Q: What surface of the target does this binder cover?

A: The target is a D-isomer specific 2-hydroxyacid dehydrogenase catalytic domain-containing protein from Sphingobacteriaceae. The 75-residue minibinder pairs its fourth strand with an exposed target strand and reaches the helices and loops on either side. All structures and effects on binding here are a prediction model's estimates, not measurements.

Q: Here is the target: MKATAYSINVDEKEHLVRSNAKTHDLTLISNALNASTLPYCAGKTVIIISGTDVLDKSLLISLKQMGVKHVITRSKSTAHIDLASAAELGIKVANNPSNDQSIENTAKQTIHNLDLWEAGRCVGRACCCHDCISTNKHDTEEI

And the starting binder: GLKLSKEMVKKIKSLNDDVRVYENEFGEIYIKKGGIALVKIINDILILDMNGLSKEDQELALKLTIAVDKYKDEQ

Computed backbone of the complex, before any changes:
Amino acid sequence: MKATAYSINVDEKEHLVRSNAKTHDLTLISNALNASTLPYCAGKTVIIISGTDVLDKSLLISLKQMGVKHVITRSKSTAHIDLASAAELGIKVANNPSNDQSIENTAKQTIHNLDLWEAGRCVGRACCCHDCISTNKHDTEEI
Amino acid sequence: GLKLSKEMVKKIKSLNDDVRVYENEFGEIYIKKGGIALVKIINDILILDMNGLSKEDQELALKLTIAVDKYKDEQ
């Protein structure tokens, strides 16, 4: 997978570099995702964000236009993401569902989410597939 | 790890006269302007921090990122 990660501090960079083990094509940016940093995802299909990076409809439209198909938030909460707009745009979203929100485990979960999408699998409760949305069922999820 | 060819280093330097390319004993690559790293390459990962960069240097960092990403895809 080709991904750009935003809002990455020094400790997070080290853990992501180690956990990735040269598997995915990553770019890591200390800066938050906004209009001025958006171009750094050019040629990438995945965006990795923090719980402090707000994805409103306007940003999601811009990400779609850049060719982004997937969003990973490193957080358990997805409250900062307009999931309805992501679904309308065909952008799949994954979170970190673990009770262990340590930097090390969050990095491992981020790489695991990339591995699952490269294998063509749905990831997390935030997976916005047609069947998941249309059934309104309680989803079963394997992570 | 990723190694920049002689041709790629020349291409990087052509984007701005003040850009220099360094490699340390760990194989980490630093693309610098005026002593400030615009792009770091560590274990094939591009690492950027635009805090404190001028708008001109941010635009240069973007051009460098695009060029290195294209080079990585060609390897």
């Amino acid at each position: 997978m080709k991904a750009t990660a935003y809002s990455i501090n020094v400790d997070e960079k080290e853990h992501l570099v180690r956990s990735n083990a040269k598997t995915h094509d990553l770019t890591l940016i200390s800066n938050a995702l906004n209009a001025s940093t958006l171009p750094y995802c050019a040629g990438k299909t995945v965006i990795i964000i923090s719980g402090t990076d707000v994805l409103d409809k306007s940003l999601l439209i811009s990400l779609k236009q850049m060719g982004v198909k997937h969003v990973i938030t490193r957080s358990k909460s997805t409250a900062h993401i307009d999931l309805a707009s992501a679904a309308e745009l065909g952008i799949k979203v994954a979170n970190n569902p673990s009770n262990d929100q340590s930097i090390e485990n969050t990095a491992k979960q981020t790489i695991h989410n990339l591995d699952l999408w490269e294998a063509g699998r749905c990831v997390g409760r935030a997976c916005c597939c047609h069947d998941c949305i249309s059934t309104n069922k309680h989803d079963t999820e394997e992570i | 790890g990723l190694k920049l060819s002689k041709e790629m280093v020349k291409k990087i330097k052509s984007l701005n006269d003040d850009v220099r390319v360094y490699e340390n004993e760990f194989g980490e690559i630093y693309i610098k302007k005026g002593g400030i790293a615009l792009v770091k390459i560590i274990n094939d990962i591009l690492i950027l921090d635009m805090n404190g960069l001028s708008k001109e240097d941010q635009e240069l960092a973007l051009k460098l990122t695009i060029a290195v990403d294209k080079y990585k895809d060609e390897q």

Call the best design so far the parent. Binder Leu46 pairs its backbone with target Leu26 and Leu28 and rests on Thr27. How would L46I change engagement?

A: It is predicted to weaken engagement. Those contacts persist and binder Ile45 gains target Asn20, so the contacts don't explain the loss.

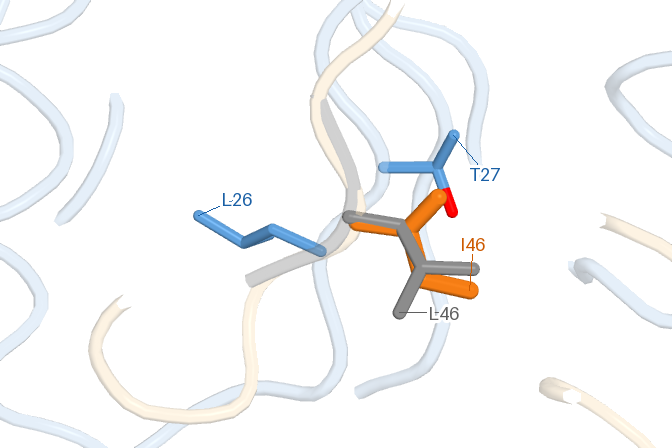
L46I beside target Leu26 and Thr27, with the old side chain gray, the new orange and target residues blue. These views use one predicted model apiece and draw its polar contacts as dashes; only those that persist from model to model count as bonds in the text.

Q: What is your verdict on L46F, M50F, L62Y and D73S together? Besides Leu46's strand pairing, binder Met50 touches target Asn31 and Tyr40, Leu62 meets target Pro39 and Tyr40, and Asp73 salt-bridges target Lys2.

A: A large predicted hindrance. The mutant has no reliable placement. Three new aromatic rings may crowd the interface, but no substitution can be singled out.

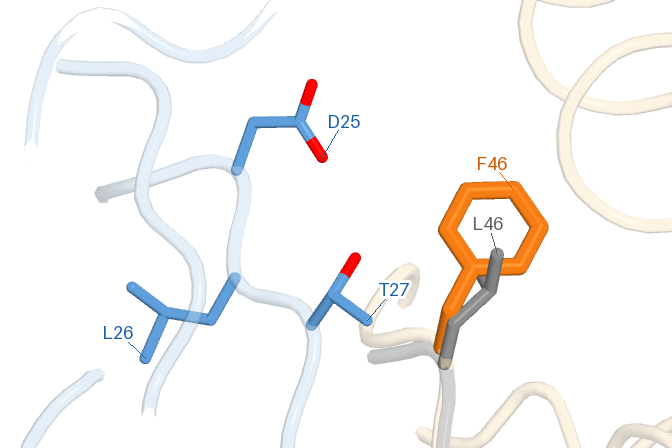
L46F near target Asp25, Leu26 and Thr27.

Q: Binder Ile45, on the pairing strand, nestles against target Val17, Leu26 and Leu28. Would you expect I45N to loosen the hold?

A: Yes, the modelled hold loosens. Asn45 hydrogen-bonds to target Asn20 and the Ala21 backbone, and binder Asp49 to target Ser30, but these apparently cannot replace the hydrophobic packing.

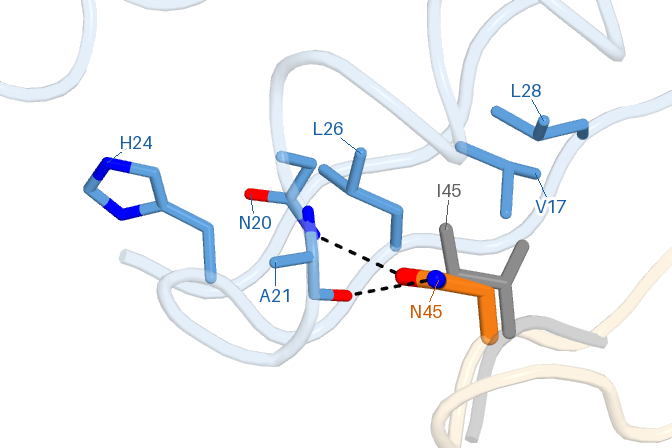
I45N among target Val17, Asn20, Ala21, Leu26 and Leu28.

Q: Binder loop residue Asp44 only grazes target Lys22. How would D44E affect engagement?

A: Predicted engagement weakens sharply. No dependable complex emerges, which such a faint contact doesn't explain.

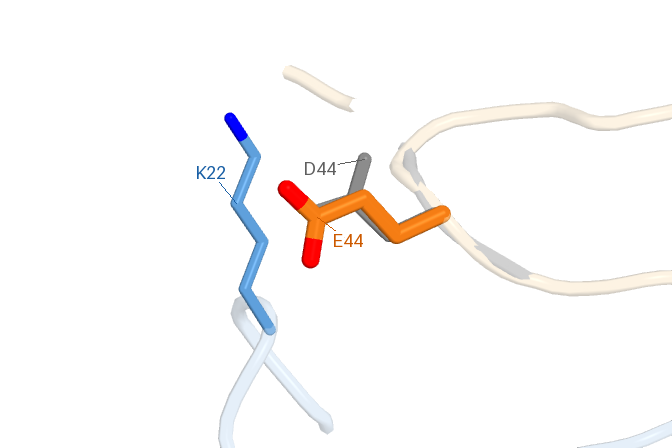
D44E beside target Lys22.

Q: Lys72, on the binder's second helix, salt-bridges target Asp25. Is K72H a help or a hindrance?

A: A major hindrance in the prediction. The docking becomes uncertain, plausibly because histidine, shorter and mostly neutral, cannot sustain that bridge.

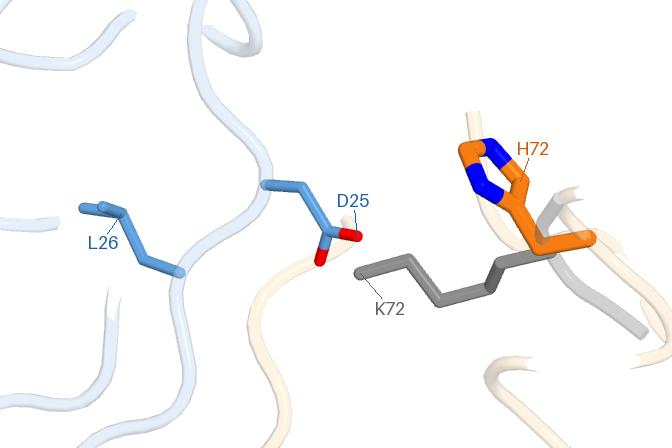
K72H near target Asp25 and Leu26.

Q: Would I42G, L46T, L48M and K72Y loosen the hold? Beyond positions already covered, binder Ile42 brushes target Val17, while Leu48 pairs with target Leu28 and Ser30 and lies against Ile29 and Tyr40.

A: Yes, the computed hold loosens greatly. No trustworthy pose remains. Disturbed strand packing and the lost lysine charge could both contribute.

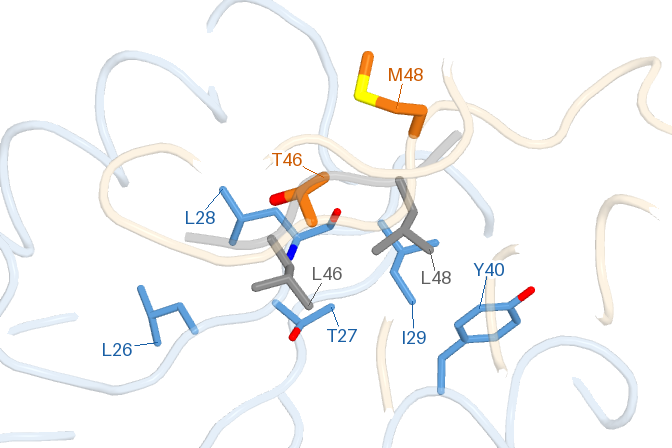
L48M and L46T laid onto the parent's pose, with target Leu26, Thr27, Leu28, Ile29 and Tyr40.

Q: Asp69, on the binder's second helix, salt-bridges target Lys44 but sits near target Asp25. What would D69T do to engagement?

A: It strengthens predicted engagement, and this mutant becomes the parent. Thr69 just brushes target Ala42 and Lys44. Binder Ile45 gains target Asn20, and binder Leu62 adds a backbone hydrogen bond to target Tyr40. Relieving repulsion between the aspartates probably outweighs losing the bridge.

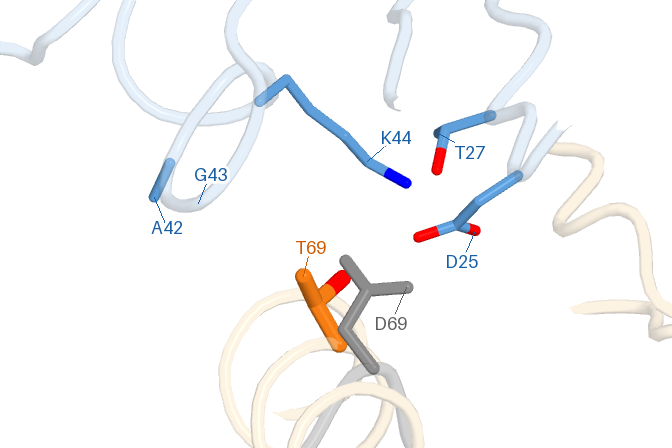
D69T near target Asp25, Thr27, Ala42 and Lys44.

Q: And your verdict on I42V, N43D, I47L and M50E? Binder Ile42 now lacks a steady contact, Asn43 touches target Val17 and Lys22, Ile47 target Lys13 and Leu28, and Met50 target Ile29, Asn31 and Tyr40.

A: A large predicted help, and all four carry forward. Val42 skims target Val17, Asp43 keeps its neighbours, and Leu47 retains target Leu28. Glu50 gives up target Ile29 but hydrogen-bonds to Tyr40, while binder Gln58 loses its bond to that tyrosine. Binder Leu48 and Asp49 gain hydrogen bonds to target Lys13 and Ser30, respectively. The new bonds and an acid beside target Lys22 may help, though individual credit is unresolved.

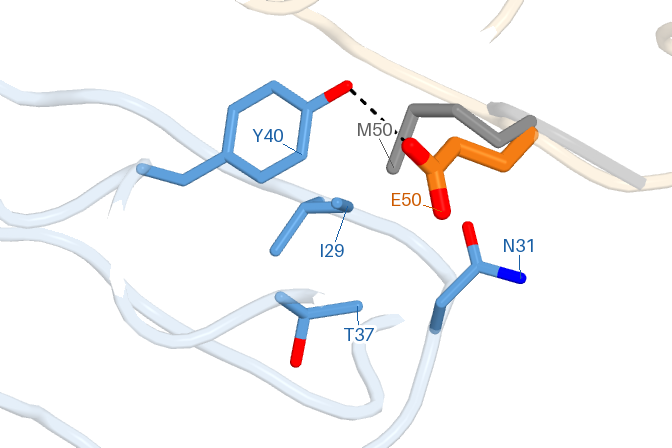
M50E among target Ile29, Asn31, Thr37 and Tyr40.

Q: Binder loop residue Asp49 touches and hydrogen-bonds to target Ser30. Would D49Q loosen the hold?

A: Yes, it is expected to loosen severely. The binder finds no convincing position, perhaps because this loop needs aspartate's short reach or its charge.

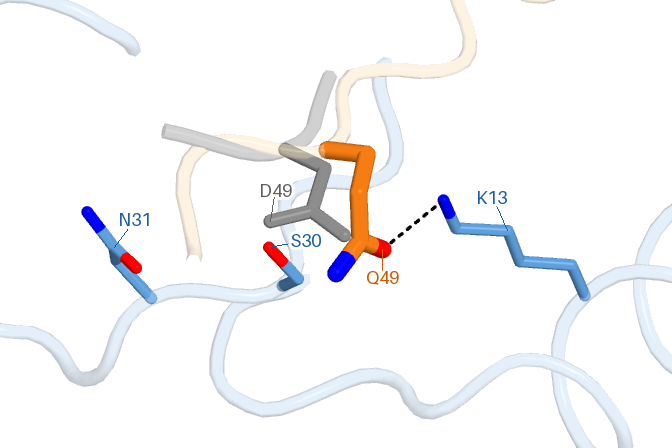
D49Q near target Lys13, Ser30 and Asn31.

Q: Binder Ile45 now contacts target Val17, Asn20, Leu26 and Leu28. How would I45V change engagement?

A: Modelled engagement strengthens, making this the parent. Val45 keeps the hydrophobic partners and releases target Asn20, while binder Asp44 settles against target Lys22. A smaller branched side chain seemingly fits better.

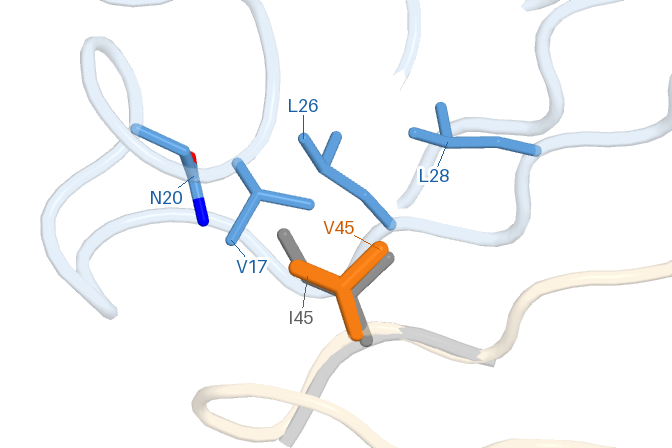
I45V among target Val17, Asn20, Leu26 and Leu28.

Q: Do G1A, V45L, L62V and D73M help or hinder? Binder Gly1 grazes target Lys22, Val45 fills that hydrophobic patch, Leu62 meets target Pro39 and Tyr40, and Asp73 bridges to target Lys2.

A: They hinder predicted binding badly. The mutant cannot be placed reliably. Altered packing or the missing bridge might be responsible, but their effects are inseparable here.

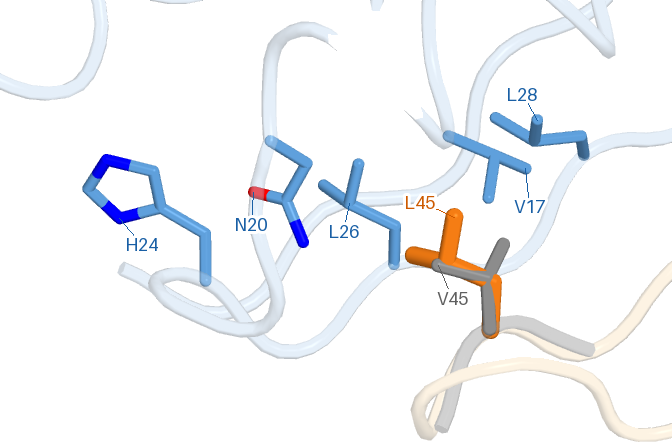
V45L laid onto the parent's pose, with target Val17, Asn20, His24, Leu26 and Leu28.

Q: Would V45T, in that same patch, loosen the hold?

A: No, the predicted hold is about unchanged, and the parent keeps valine. Thr45 also touches target Val17, Leu26 and Leu28. Given the loss with asparagine, a compact, beta-branched shape seems to matter more than strict hydrophobicity.

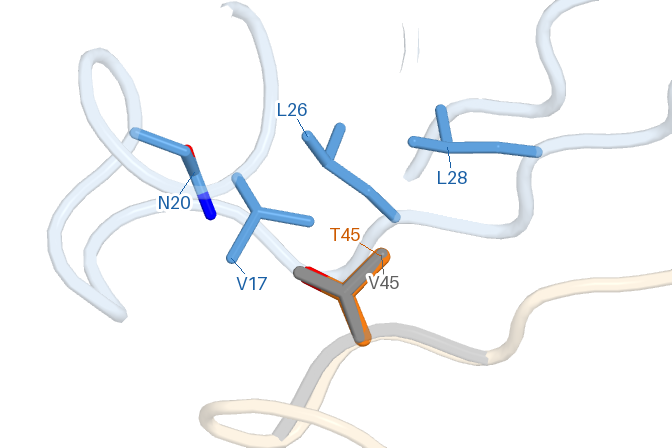
V45T among target Val17, Asn20, Leu26 and Leu28.

Q: Thr65, in the binder's second helix, leans on target Tyr40. How would T65P alter engagement?

A: Computed engagement weakens drastically. No clear docking survives, probably because proline lacks the backbone hydrogen a helix needs and distorts it.

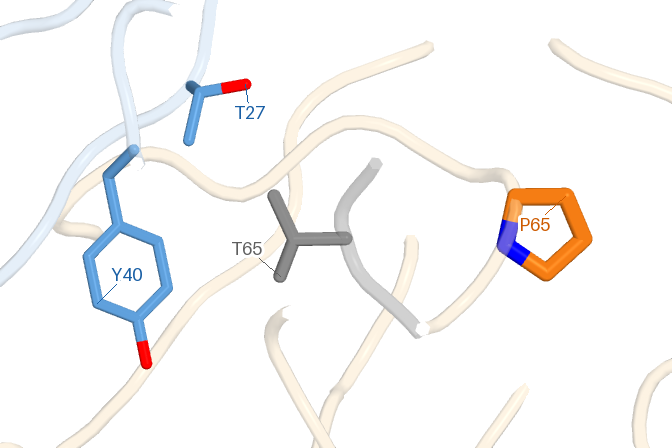
T65P laid onto the parent's pose, with target Thr27 and Tyr40.

Q: Binder Thr69 lightly touches target Thr27, Ala42 and Lys44. Is the reversal, T69D, a help, a hindrance or neither?

A: A large predicted hindrance. The bridge to target Lys44 returns, but so does the closeness to target Asp25, supporting the idea that repulsion dominates here.

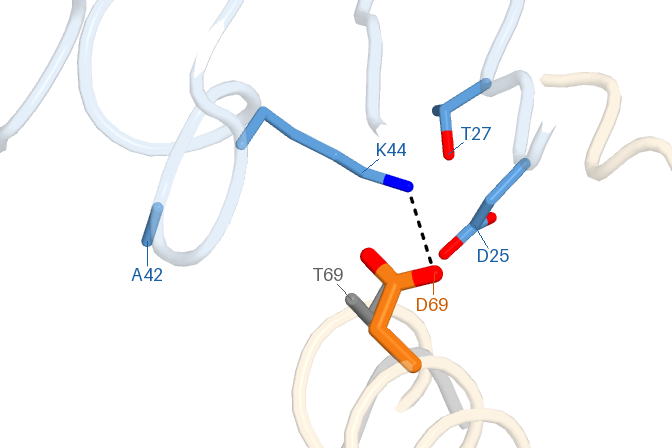
T69D near target Asp25, Thr27, Ala42 and Lys44.

Q: Binder loop residue Glu50 lies against target Asn31 and Tyr40, hydrogen-bonding to both. Would E50S loosen the hold?

A: Yes, the modelled hold loosens greatly. Ser50 bonds to target Asn31 but misses Tyr40, and binder Leu48 and Asp49 each lose a hydrogen bond to target Ser30. Serine is probably too short to brace this loop against the tyrosine.

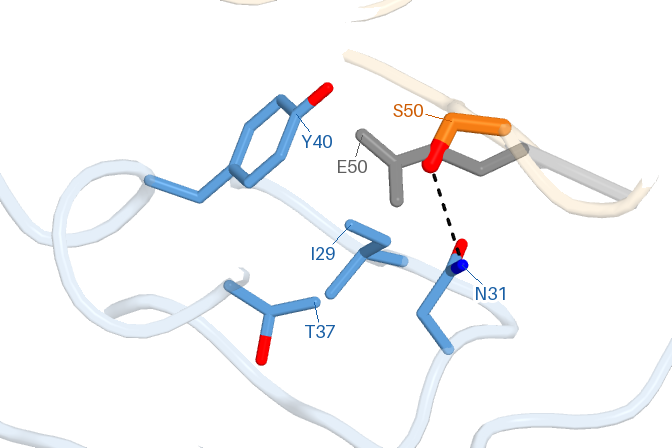
E50S among target Ile29, Asn31, Thr37 and Tyr40.

Q: Binder Asp43, in the loop before the pairing strand, rests on target Val17 and Lys22. How would D43P change engagement?

A: Predicted engagement falls steeply. Pro43 makes no lasting contact. Binder Leu47 gains target Val17, Glu50 trades its backbone bond to target Asn31 for contacts with Ile29 and Ser30, and binder Leu48 and Asp49 lose pairing and packing, respectively, with target Ser30. Proline may reshape the loop and displace the strand.

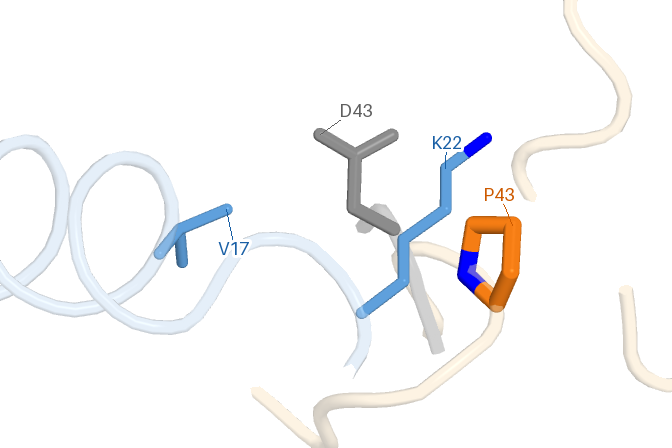
D43P beside target Val17 and Lys22.

Q: Binder Leu46 still pairs with target Leu26 and Leu28 and touches Thr27. What is your verdict on L46I in this parent?

A: Again a predicted hindrance. The contacts are unchanged and offer no explanation.

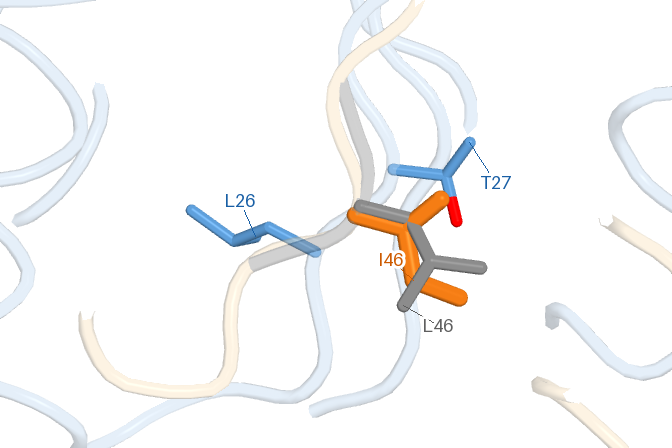
L46I beside target Leu26 and Thr27.

Q: Which design comes out best overall?

A: The one carrying I42V, N43D, I45V, I47L, M50E and D69T. It is predicted to bind far better than the start, with a confidently modelled interface.

Its sequence: GLKLSKEMVKKIKSLNDDVRVYENEFGEIYIKKGGIALVKIVDDVLLLDENGLSKEDQELALKLTIAVTKYKDEQ

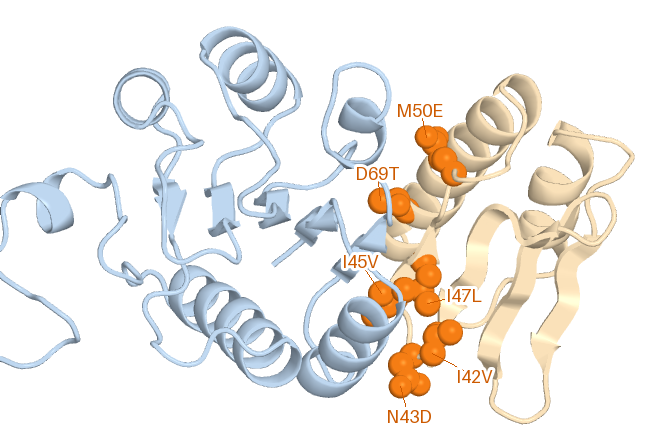
The final complex, with the target pale blue, the binder pale orange and side chains that differ from the start as orange spheres.

Q: What does this target want from a binder?

A: The predictions favor a binder strand paired along target Leu26 to Ser30, with leucines at 46 and 48 and a compact valine or threonine at 45. In the flanking loops they favor binder Asp43 and Asp44 by target Lys22, Asp49 at target Ser30, and Glu50 reaching target Tyr40. On the binder's helix, they favor Leu62 and Thr65 against that tyrosine, neutral threonine at 69, and Lys72 facing target Asp25. Binder Asp73 bridges to target Lys2, though, like Leu48 and Leu62, it is never changed alone.

They disfavor, on the binder, proline at 43 or 65, asparagine at 45, isoleucine at 46 and aspartate at 69, along with lengthening the side chain at 44 or 49, shortening it at 50, or giving up the positive charge at 72.